Q: What is the target?

A: It is a DUF3168 domain-containing protein from Alphaproteobacteria, possibly just one domain of it. The site is an alanine-rich helical surface with neighbouring loops. Every structure and binding outcome here is computed, not measured in an assay.

Q: The target sequence is: MSASPVVALRKAIRAYLLADAAFAAAFGQKLYDEAPHGTEPPYALFAESQLRDWSADLSSGTEQFFTIGVTSTMRGLSEALELAQRIAGLLNEAALVLQDHRLIDLRFLSMETRRDQNGRVARVNLRFRATTEYL

The starting nanobody, numbered sequentially along its chain, is: QVQLQESGGGLVQAGGSLRLSCAASGYTSGILLTAWYRQAPGKEREFVAAIDIRDNIYYADSVKGRFTISRDNAKNTVYLQMNSLKPEDTAVYYCAAYAYISKNVEEYWGQGTQVTVSS

Computed backbone of the complex, before any changes:
């Protein structure tokens, strides 16, 4: 049974980002599928994913739209924006090797920012598109 | 693959110093980043310091000015010099390496070394 293309992609992205020294310094190991209850910022989160069939005549594949959320406190939105910018730069057009799938394209699409009513928690959502092919 | 062995942990009085070593063996030519993490009981594993293949160095805020990471490429060893130790530094210290192997980034961990700082 082939690995989920969502799971395979997240696993590859996680290893790739954790190998970046600036990412590791900011987040440590804190890139989650679901943030543990009580986790202190800063952390990064694989948020929503949408998977669609992306097959061609001679190949089976998927199209994924997914979000990585960056949460930070104390230093506010500009710190979160700089960290998000680095993540977007690292992942845009990255050549990742996936379990049971071939990554055809990985693209940064958009960045959206949020701050709570107290100005304390900053969230930056990064939206990506990936296309993959089953091996 | 890559094997990592930490050493140098122990018991030390507050204000003291220790030097940790992370010796890498196996397929070390692919290592992109070596990092130190630590984990105190009941807490999440937290980043301490990292050095990449381009000698960019990063520290957690809690250790800046007290800890120094360095690398000896001839020995495939990364060091963490820990000065001005505080009881809050008590933890198991883990070495992690991220290596490019077979066209993929793989994560490797040592078994950890205990550092205990008494008041």
């Amino acid at each position: 049974m082939s690995a989920s293309p969502v799971v395979a992609l997240r696993k590859a992205i996680r290893a790739y980002l954790l190998a970046d020294a600036a990412f590791a310094a900011a987040f440590g190991q804190k890139l989650y599928d679901e943030a543990p209850h009580g986790t202190e910022p800063p952390y990064a989160l694989f948020a929503e994913s949408q998977l669609r069939d992306w097959s061609a005549d001679l190949s089976s594949g998927t199209e994924q739209f997914f979000t990585i959320g960056v949460t930070s406190t104390m230093r506010g939105l500009s710190e979160a924006l700089e960290l998000a910018q680095r993540i977007a730069g690292l992942l845009n057009e990255a050549a990742l090797v996936l379990q049971d799938h071939r990554l055809i394209d990985l693209r940064f699409l958009s960045m959206e920012t949020r701050r709570d009513q107290n100005g304390r928690v900053a969230r930056v959502n990064l939206r990506f598109r990936a296309t993959t092919e089953y091996l | 693959q890559v094997q990592l062995q930490e050493s140098g942990g122990g018991l030390v009085q507050a204000g003291g110093s220790l030097r940790l070593s992370c010796a890498a063996s196996g397929y070390t030519s692919g290592i992109l980043l070596t990092a130190w993490y630590r984990q105190a009981p009941g807490k999440e594993r937290e980043f301490v310091a990292a050095i990449d293949i381009r000698d960019n160095i990063y520290y957690a805020d809690s250790v800046k000015g007290r800890f120094t990471i360095s690398r000896d490429n001839a020995k495939n060893t990364v060091y963490l010099q820990m000065n001005s130790l505080k009881p809050e530094d008590t933890a198991v210290y883990y070495c992690a390496a991220y290596a490019y192997i077979s066209k993929n980034v793989e994560e490797y961990w040592g078994q950890g070394t205990q550092v205990t700082v008494s008041s």

Binder L33 in CDR1 rests on target A19 and A21, while Y58 in CDR2 covers target A21, A22 and A25. Would L33A/Y58F disrupt binding?

A: Yes, predicted binding is severely disrupted, and no reliable pose emerges. Shortening the leucine or removing the tyrosine's hydroxyl could be responsible.

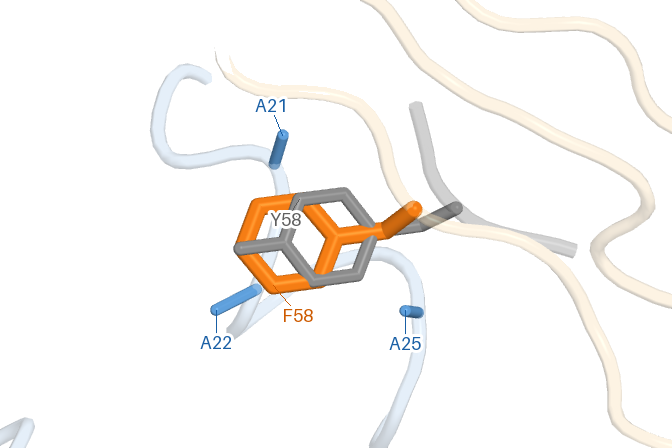
Y58F is shown near target A21, A22 and A25, with the old side chain gray, the new orange and target residues blue. In every panel, a dashed line is a polar contact in that particular model; the text follows the consensus of the predictions, so the two can differ.

Q: Binder V105 in CDR3 touches target A15. Say what Y58R/V105Q does to the interaction.

A: It is predicted to loosen it, leaving the pose uncertain. Both substitutions bring polar groups to nonpolar alanines, a likely mismatch.

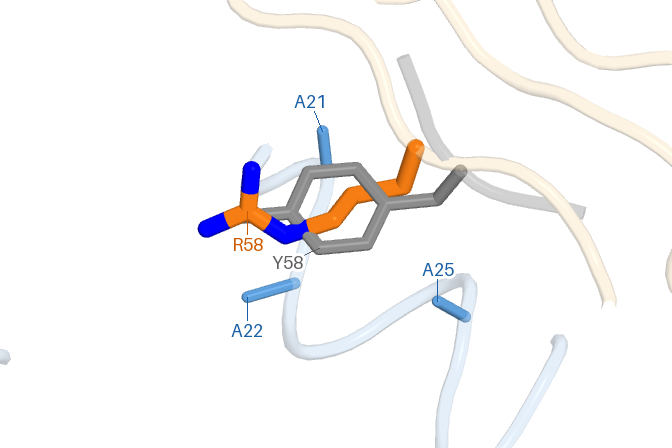
Y58R is shown near target A21, A22 and A25.

Q: In CDR3, Y98 lies against target L18 and A19 and hydrogen-bonds to target Q29, while N104 meets target V97. What happens with Y98L/N104G?

A: Predicted binding deteriorates sharply, with no dependable pose. Leucine cannot make that hydrogen bond, and glycine may slacken the loop.

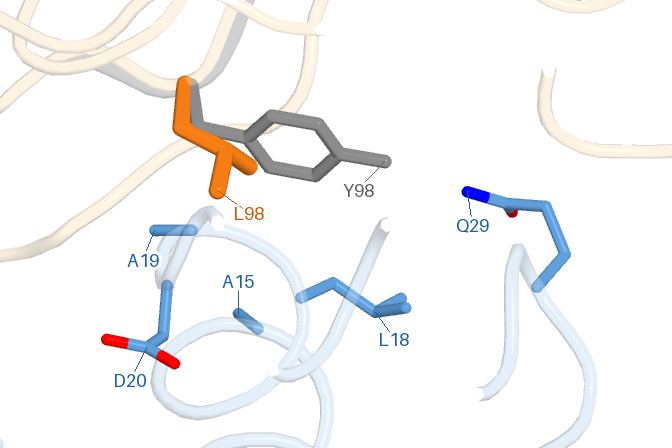
Y98L is laid onto the baseline pose near target L18, A19 and Q29.

Q: Binder K103 only grazes target V97. How does Y98L/K103E affect the thermodynamic favourability of binding?

A: It goes down in the prediction, and the pose shifts. Binder L98 now meets target Q29, and E103 meets target Q99. Binder Y37 loses its hold on Q29, and binder D52 approaches the like-charged target D20. These changes may outweigh new packing by CDR1.

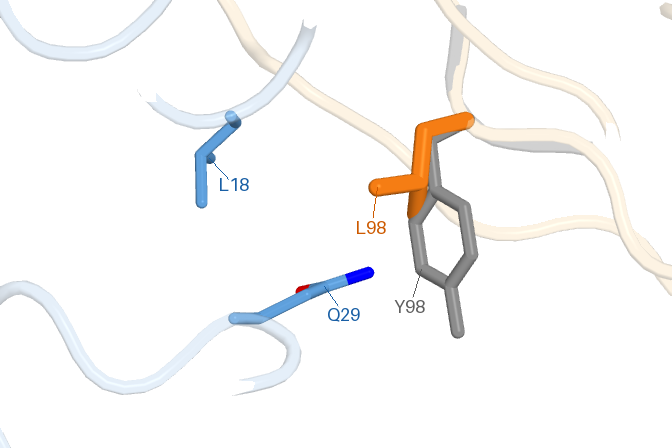
Y98L is shown near target L18 and Q29, with the old binder laid onto the new pose.

Q: Would Y98G/V105R, replacing side chains that touch target A15, L18, A19 and Q29, disrupt binding?

A: Yes, modelled binding suffers badly, and no pose is trustworthy. Glycine removes the ring and arginine brings bulk and charge to a nonpolar spot, so either could hurt.

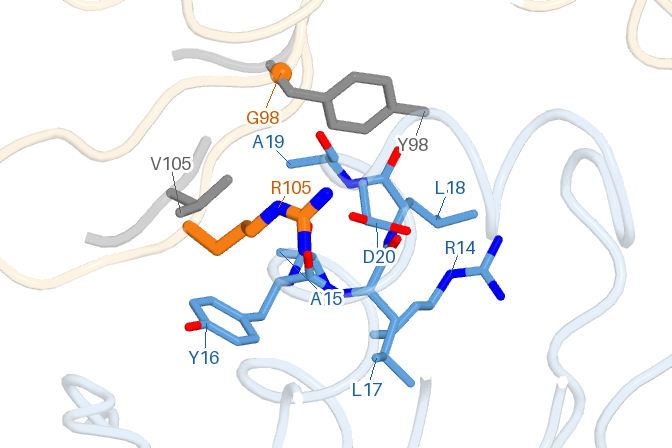
Y98G/V105R is laid onto the baseline pose near target A15, L18 and A19.

Q: Say what N104A does, where the asparagine leans on target V97.

A: It tightens the predicted interaction, and this variant becomes the baseline. Binder A104 keeps the contact, and its small methyl group probably suits valine better than a polar amide does.

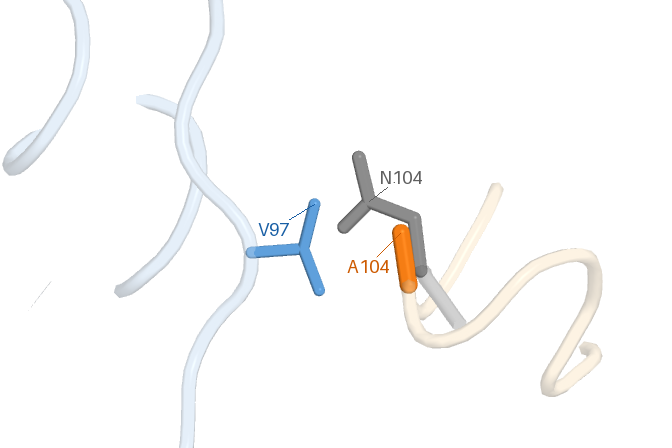
N104A is shown beside target V97.

Q: What happens with Y58F/A104L, at the contacts with the target's alanine patch and V97?

A: Binding is expected to deteriorate. Both new residues keep those partners, and binder K103 now also packs against V97, so the contacts offer no clear explanation. The missing hydroxyl or the bulkier leucine may be at fault.

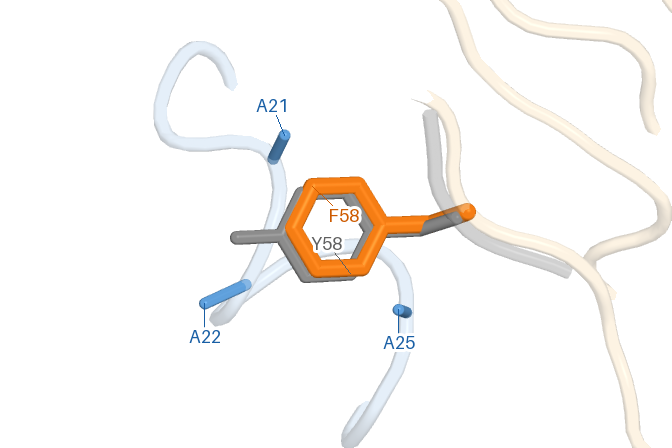
Y58F is shown near target A21, A22 and A25.

Q: How does K103G, removing the lysine that skims target V97, affect the favourability of binding?

A: Computed favourability goes down. Glycine likewise hardly reaches V97, so the contacts leave this unexplained.

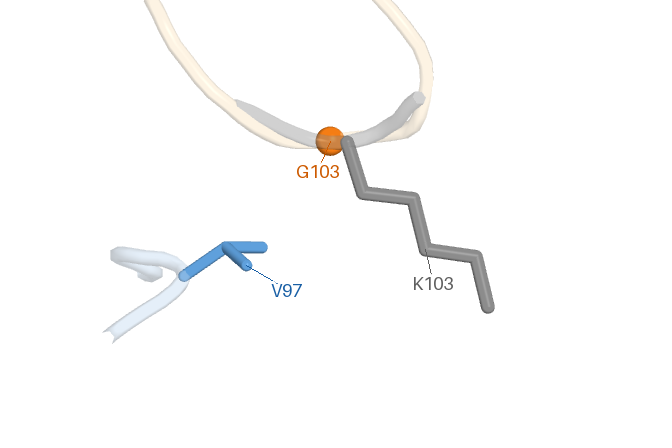
K103G is shown beside target V97.

Q: Would Y58Q, replacing the ring over target A21, A22 and A25, disrupt binding?

A: Yes, predicted binding is far weaker. Glutamine still reaches those alanines, and binder E44 gains a salt bridge to target K30. However, E44 loses its hydrogen bond to target Y32, and binder Y37 and Y98 lose theirs to target Q29. The ring may help seat the whole binder.

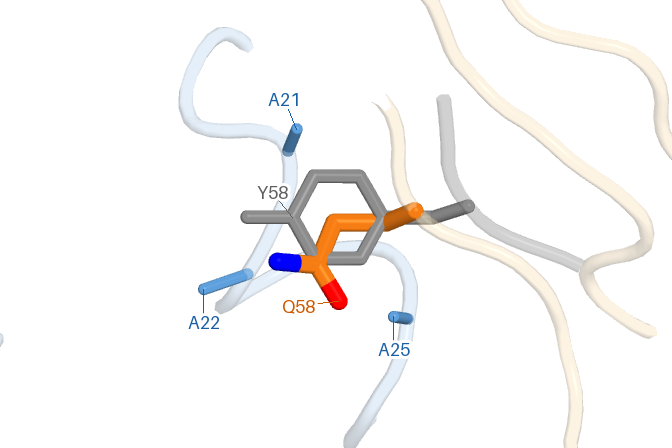
Y58Q is shown near target A21, A22 and A25.

Q: Binder L33 touches target A19 and A21, while I53 in CDR2 has no lasting contact. Say what L33S/I53S does.

A: It tightens the modelled interaction, and both substitutions join the baseline. Binder S33 hydrogen-bonds to the backbone of target A19, S53 has no regular partner, and binder E44 loses its bond to target Y32. The new backbone bond is a plausible cause, though neither substitution is tested alone.

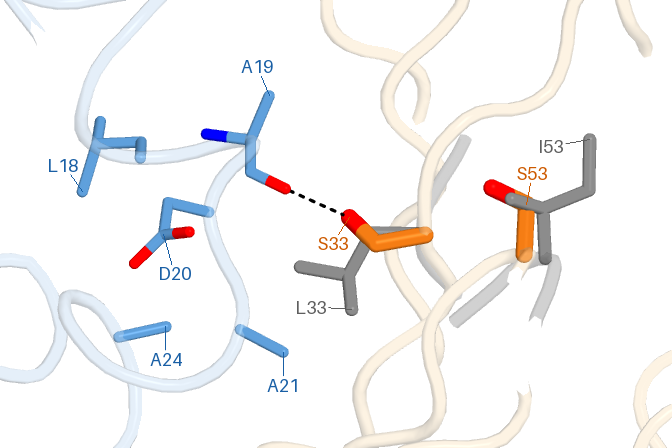
L33S/I53S is shown with target L18, A19, D20, A21 and A24.

Q: Binder I57 in CDR2 has no stable contact, and K103 still skims target V97. What happens with I57T/K103G?

A: Predicted binding stays about level, so the baseline stands. Neither new residue gains a contact.

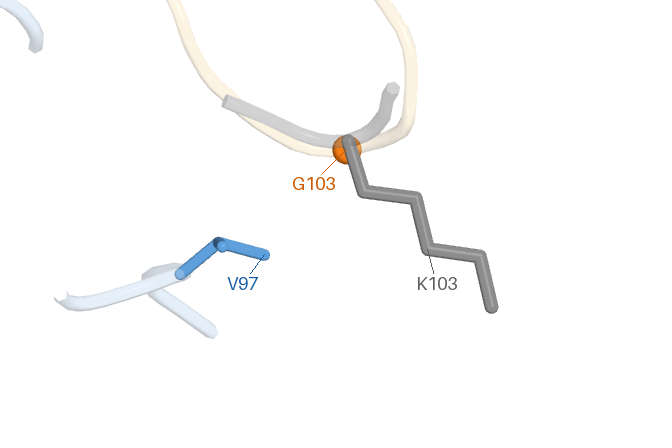
K103G is shown beside target V97.

Q: Binder I101 in CDR3 also lacks a consistent partner. How does I101E/K103G affect the favourability of binding?

A: It goes up in the prediction, and both substitutions carry forward. Binder E101 makes no lasting contact and G103 only brushes target V97, so the reason is unclear. K103G alone hurts an earlier baseline, which hints that the glutamate or the combination matters.

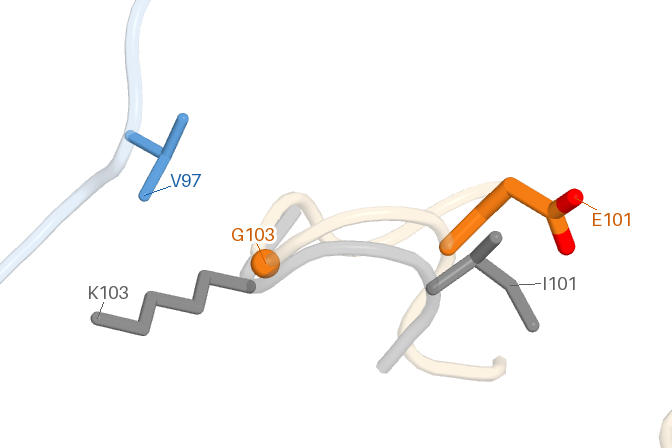
I101E/K103G is shown with target V97.

Q: Binder E107 lightly touches target L18 and Q29, and Y58 covers the alanine patch. Would Y58L/E107H disrupt binding?

A: Yes, computed binding falls steeply, without a credible pose. Losing the ring is the likelier cause, given how little E107 touches, but this pair cannot separate them.

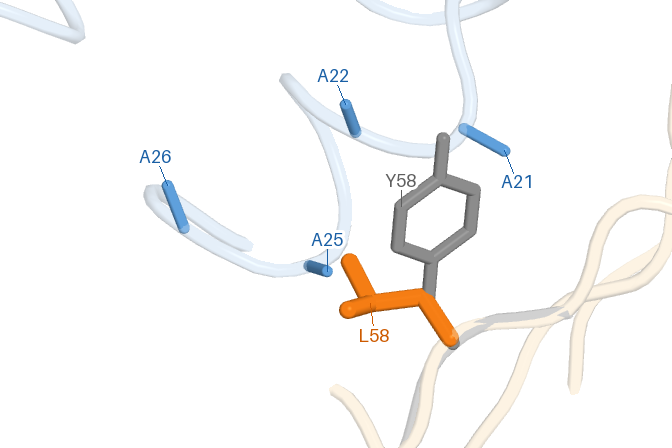
Y58L is laid onto the baseline pose near target A21, A22, A25 and A26.

Q: Binder L32 grazes target A19, and A104 sits against target V97. Say what L32I/A104L does.

A: It is predicted to loosen the interaction. Binder I32 now packs against A19 and L104 keeps V97, so lost contact is not the explanation. Both variants carrying A104L fare worse, suggesting leucine is too large here, although it never appears alone.

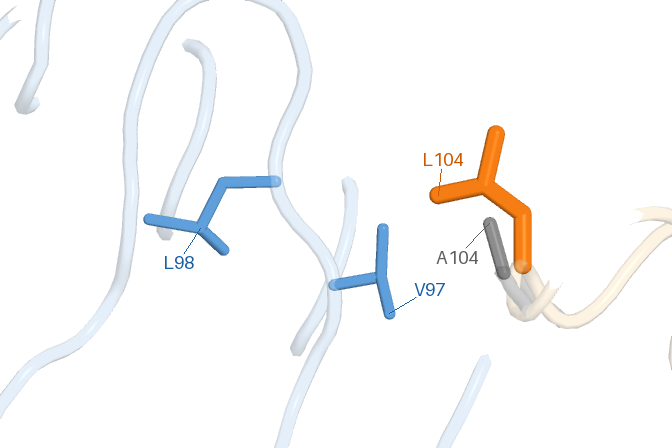
A104L is shown beside target V97 and L98.

Q: What happens with G103I, where the glycine scarcely reaches target V97?

A: Modelled binding deteriorates, even though isoleucine does pack against V97. A branched side chain may restrict the loop's shape at a cost greater than the contact repays.

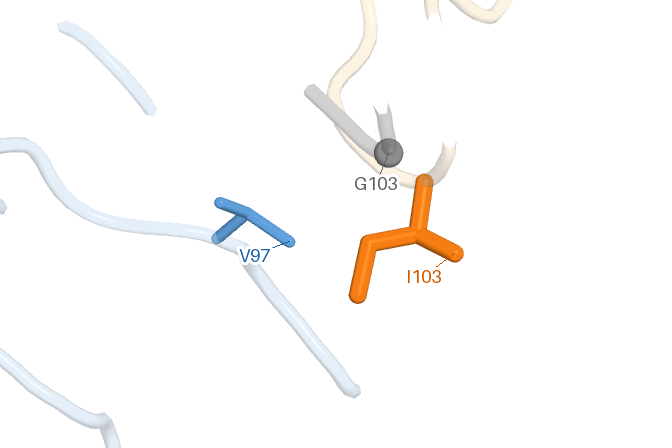
G103I is shown beside target V97.

Q: How does Y58L alone, over target A21, A22 and A25, affect the favourability of binding?

A: Predicted favourability drops greatly, and the pose is unresolved. Hydrophobicity alone seems insufficient, probably because a flat ring covers these small side chains better than leucine can.

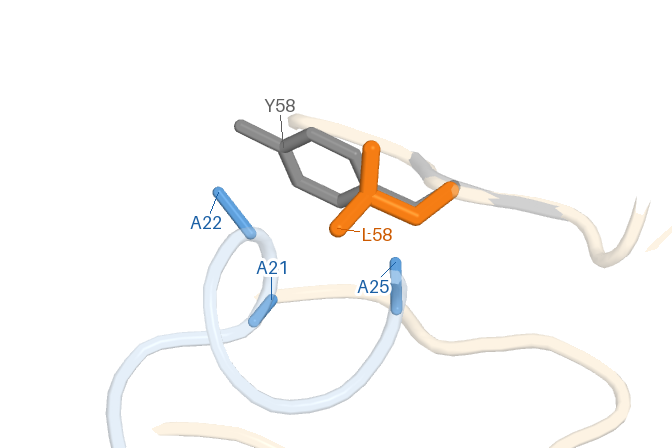
Y58L is laid onto the baseline pose near target A21, A22 and A25.

Q: Which variant is best overall?

A: The one carrying L33S/I53S/I101E/K103G/N104A is predicted to bind far better than the start. Its interface is confidently modelled and again includes the hydrogen bond from binder E44 to target Y32. Its sequence is: QVQLQESGGGLVQAGGSLRLSCAASGYTSGILSTAWYRQAPGKEREFVAAIDSRDNIYYADSVKGRFTISRDNAKNTVYLQMNSLKPEDTAVYYCAAYAYESGAVEEYWGQGTQVTVSS

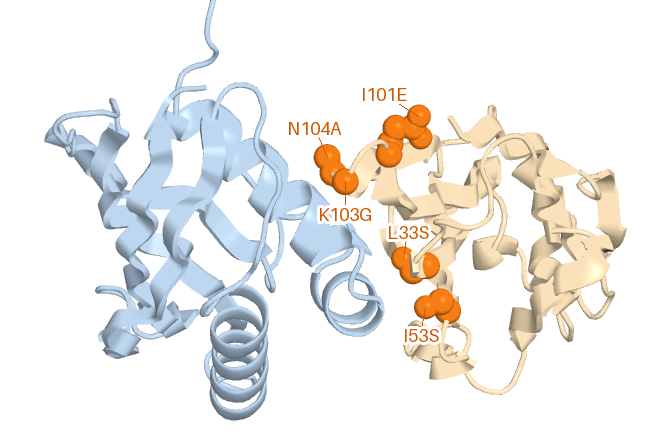
The final complex shows the target in pale blue and the binder in pale orange, with side chains that differ from the start as orange spheres.

Q: What does this target want from a binder?

A: The predictions favour tyrosine at binder position 58, covering target A21, A22 and A25. They also favour it at 98, where it meets target L18 and A19 and hydrogen-bonds to Q29, though that evidence comes from paired substitutions. Small residues appear to suit 33 and 104: serine to bond with the target's A19 backbone, and alanine to meet its V97.

Binder V105 adds a nonpolar contact with target A15. In the framework, Y37 and W109 engage target Q29, F47 covers target A24 and A25, and E44 reaches target Y32, but no variant tests these framework residues.

The predictions argue against giving up either tyrosine and, less firmly, against long polar residues at 105 or bulky hydrophobic ones at 103 and 104. Extra packing against target V97 does not by itself mean better predicted binding.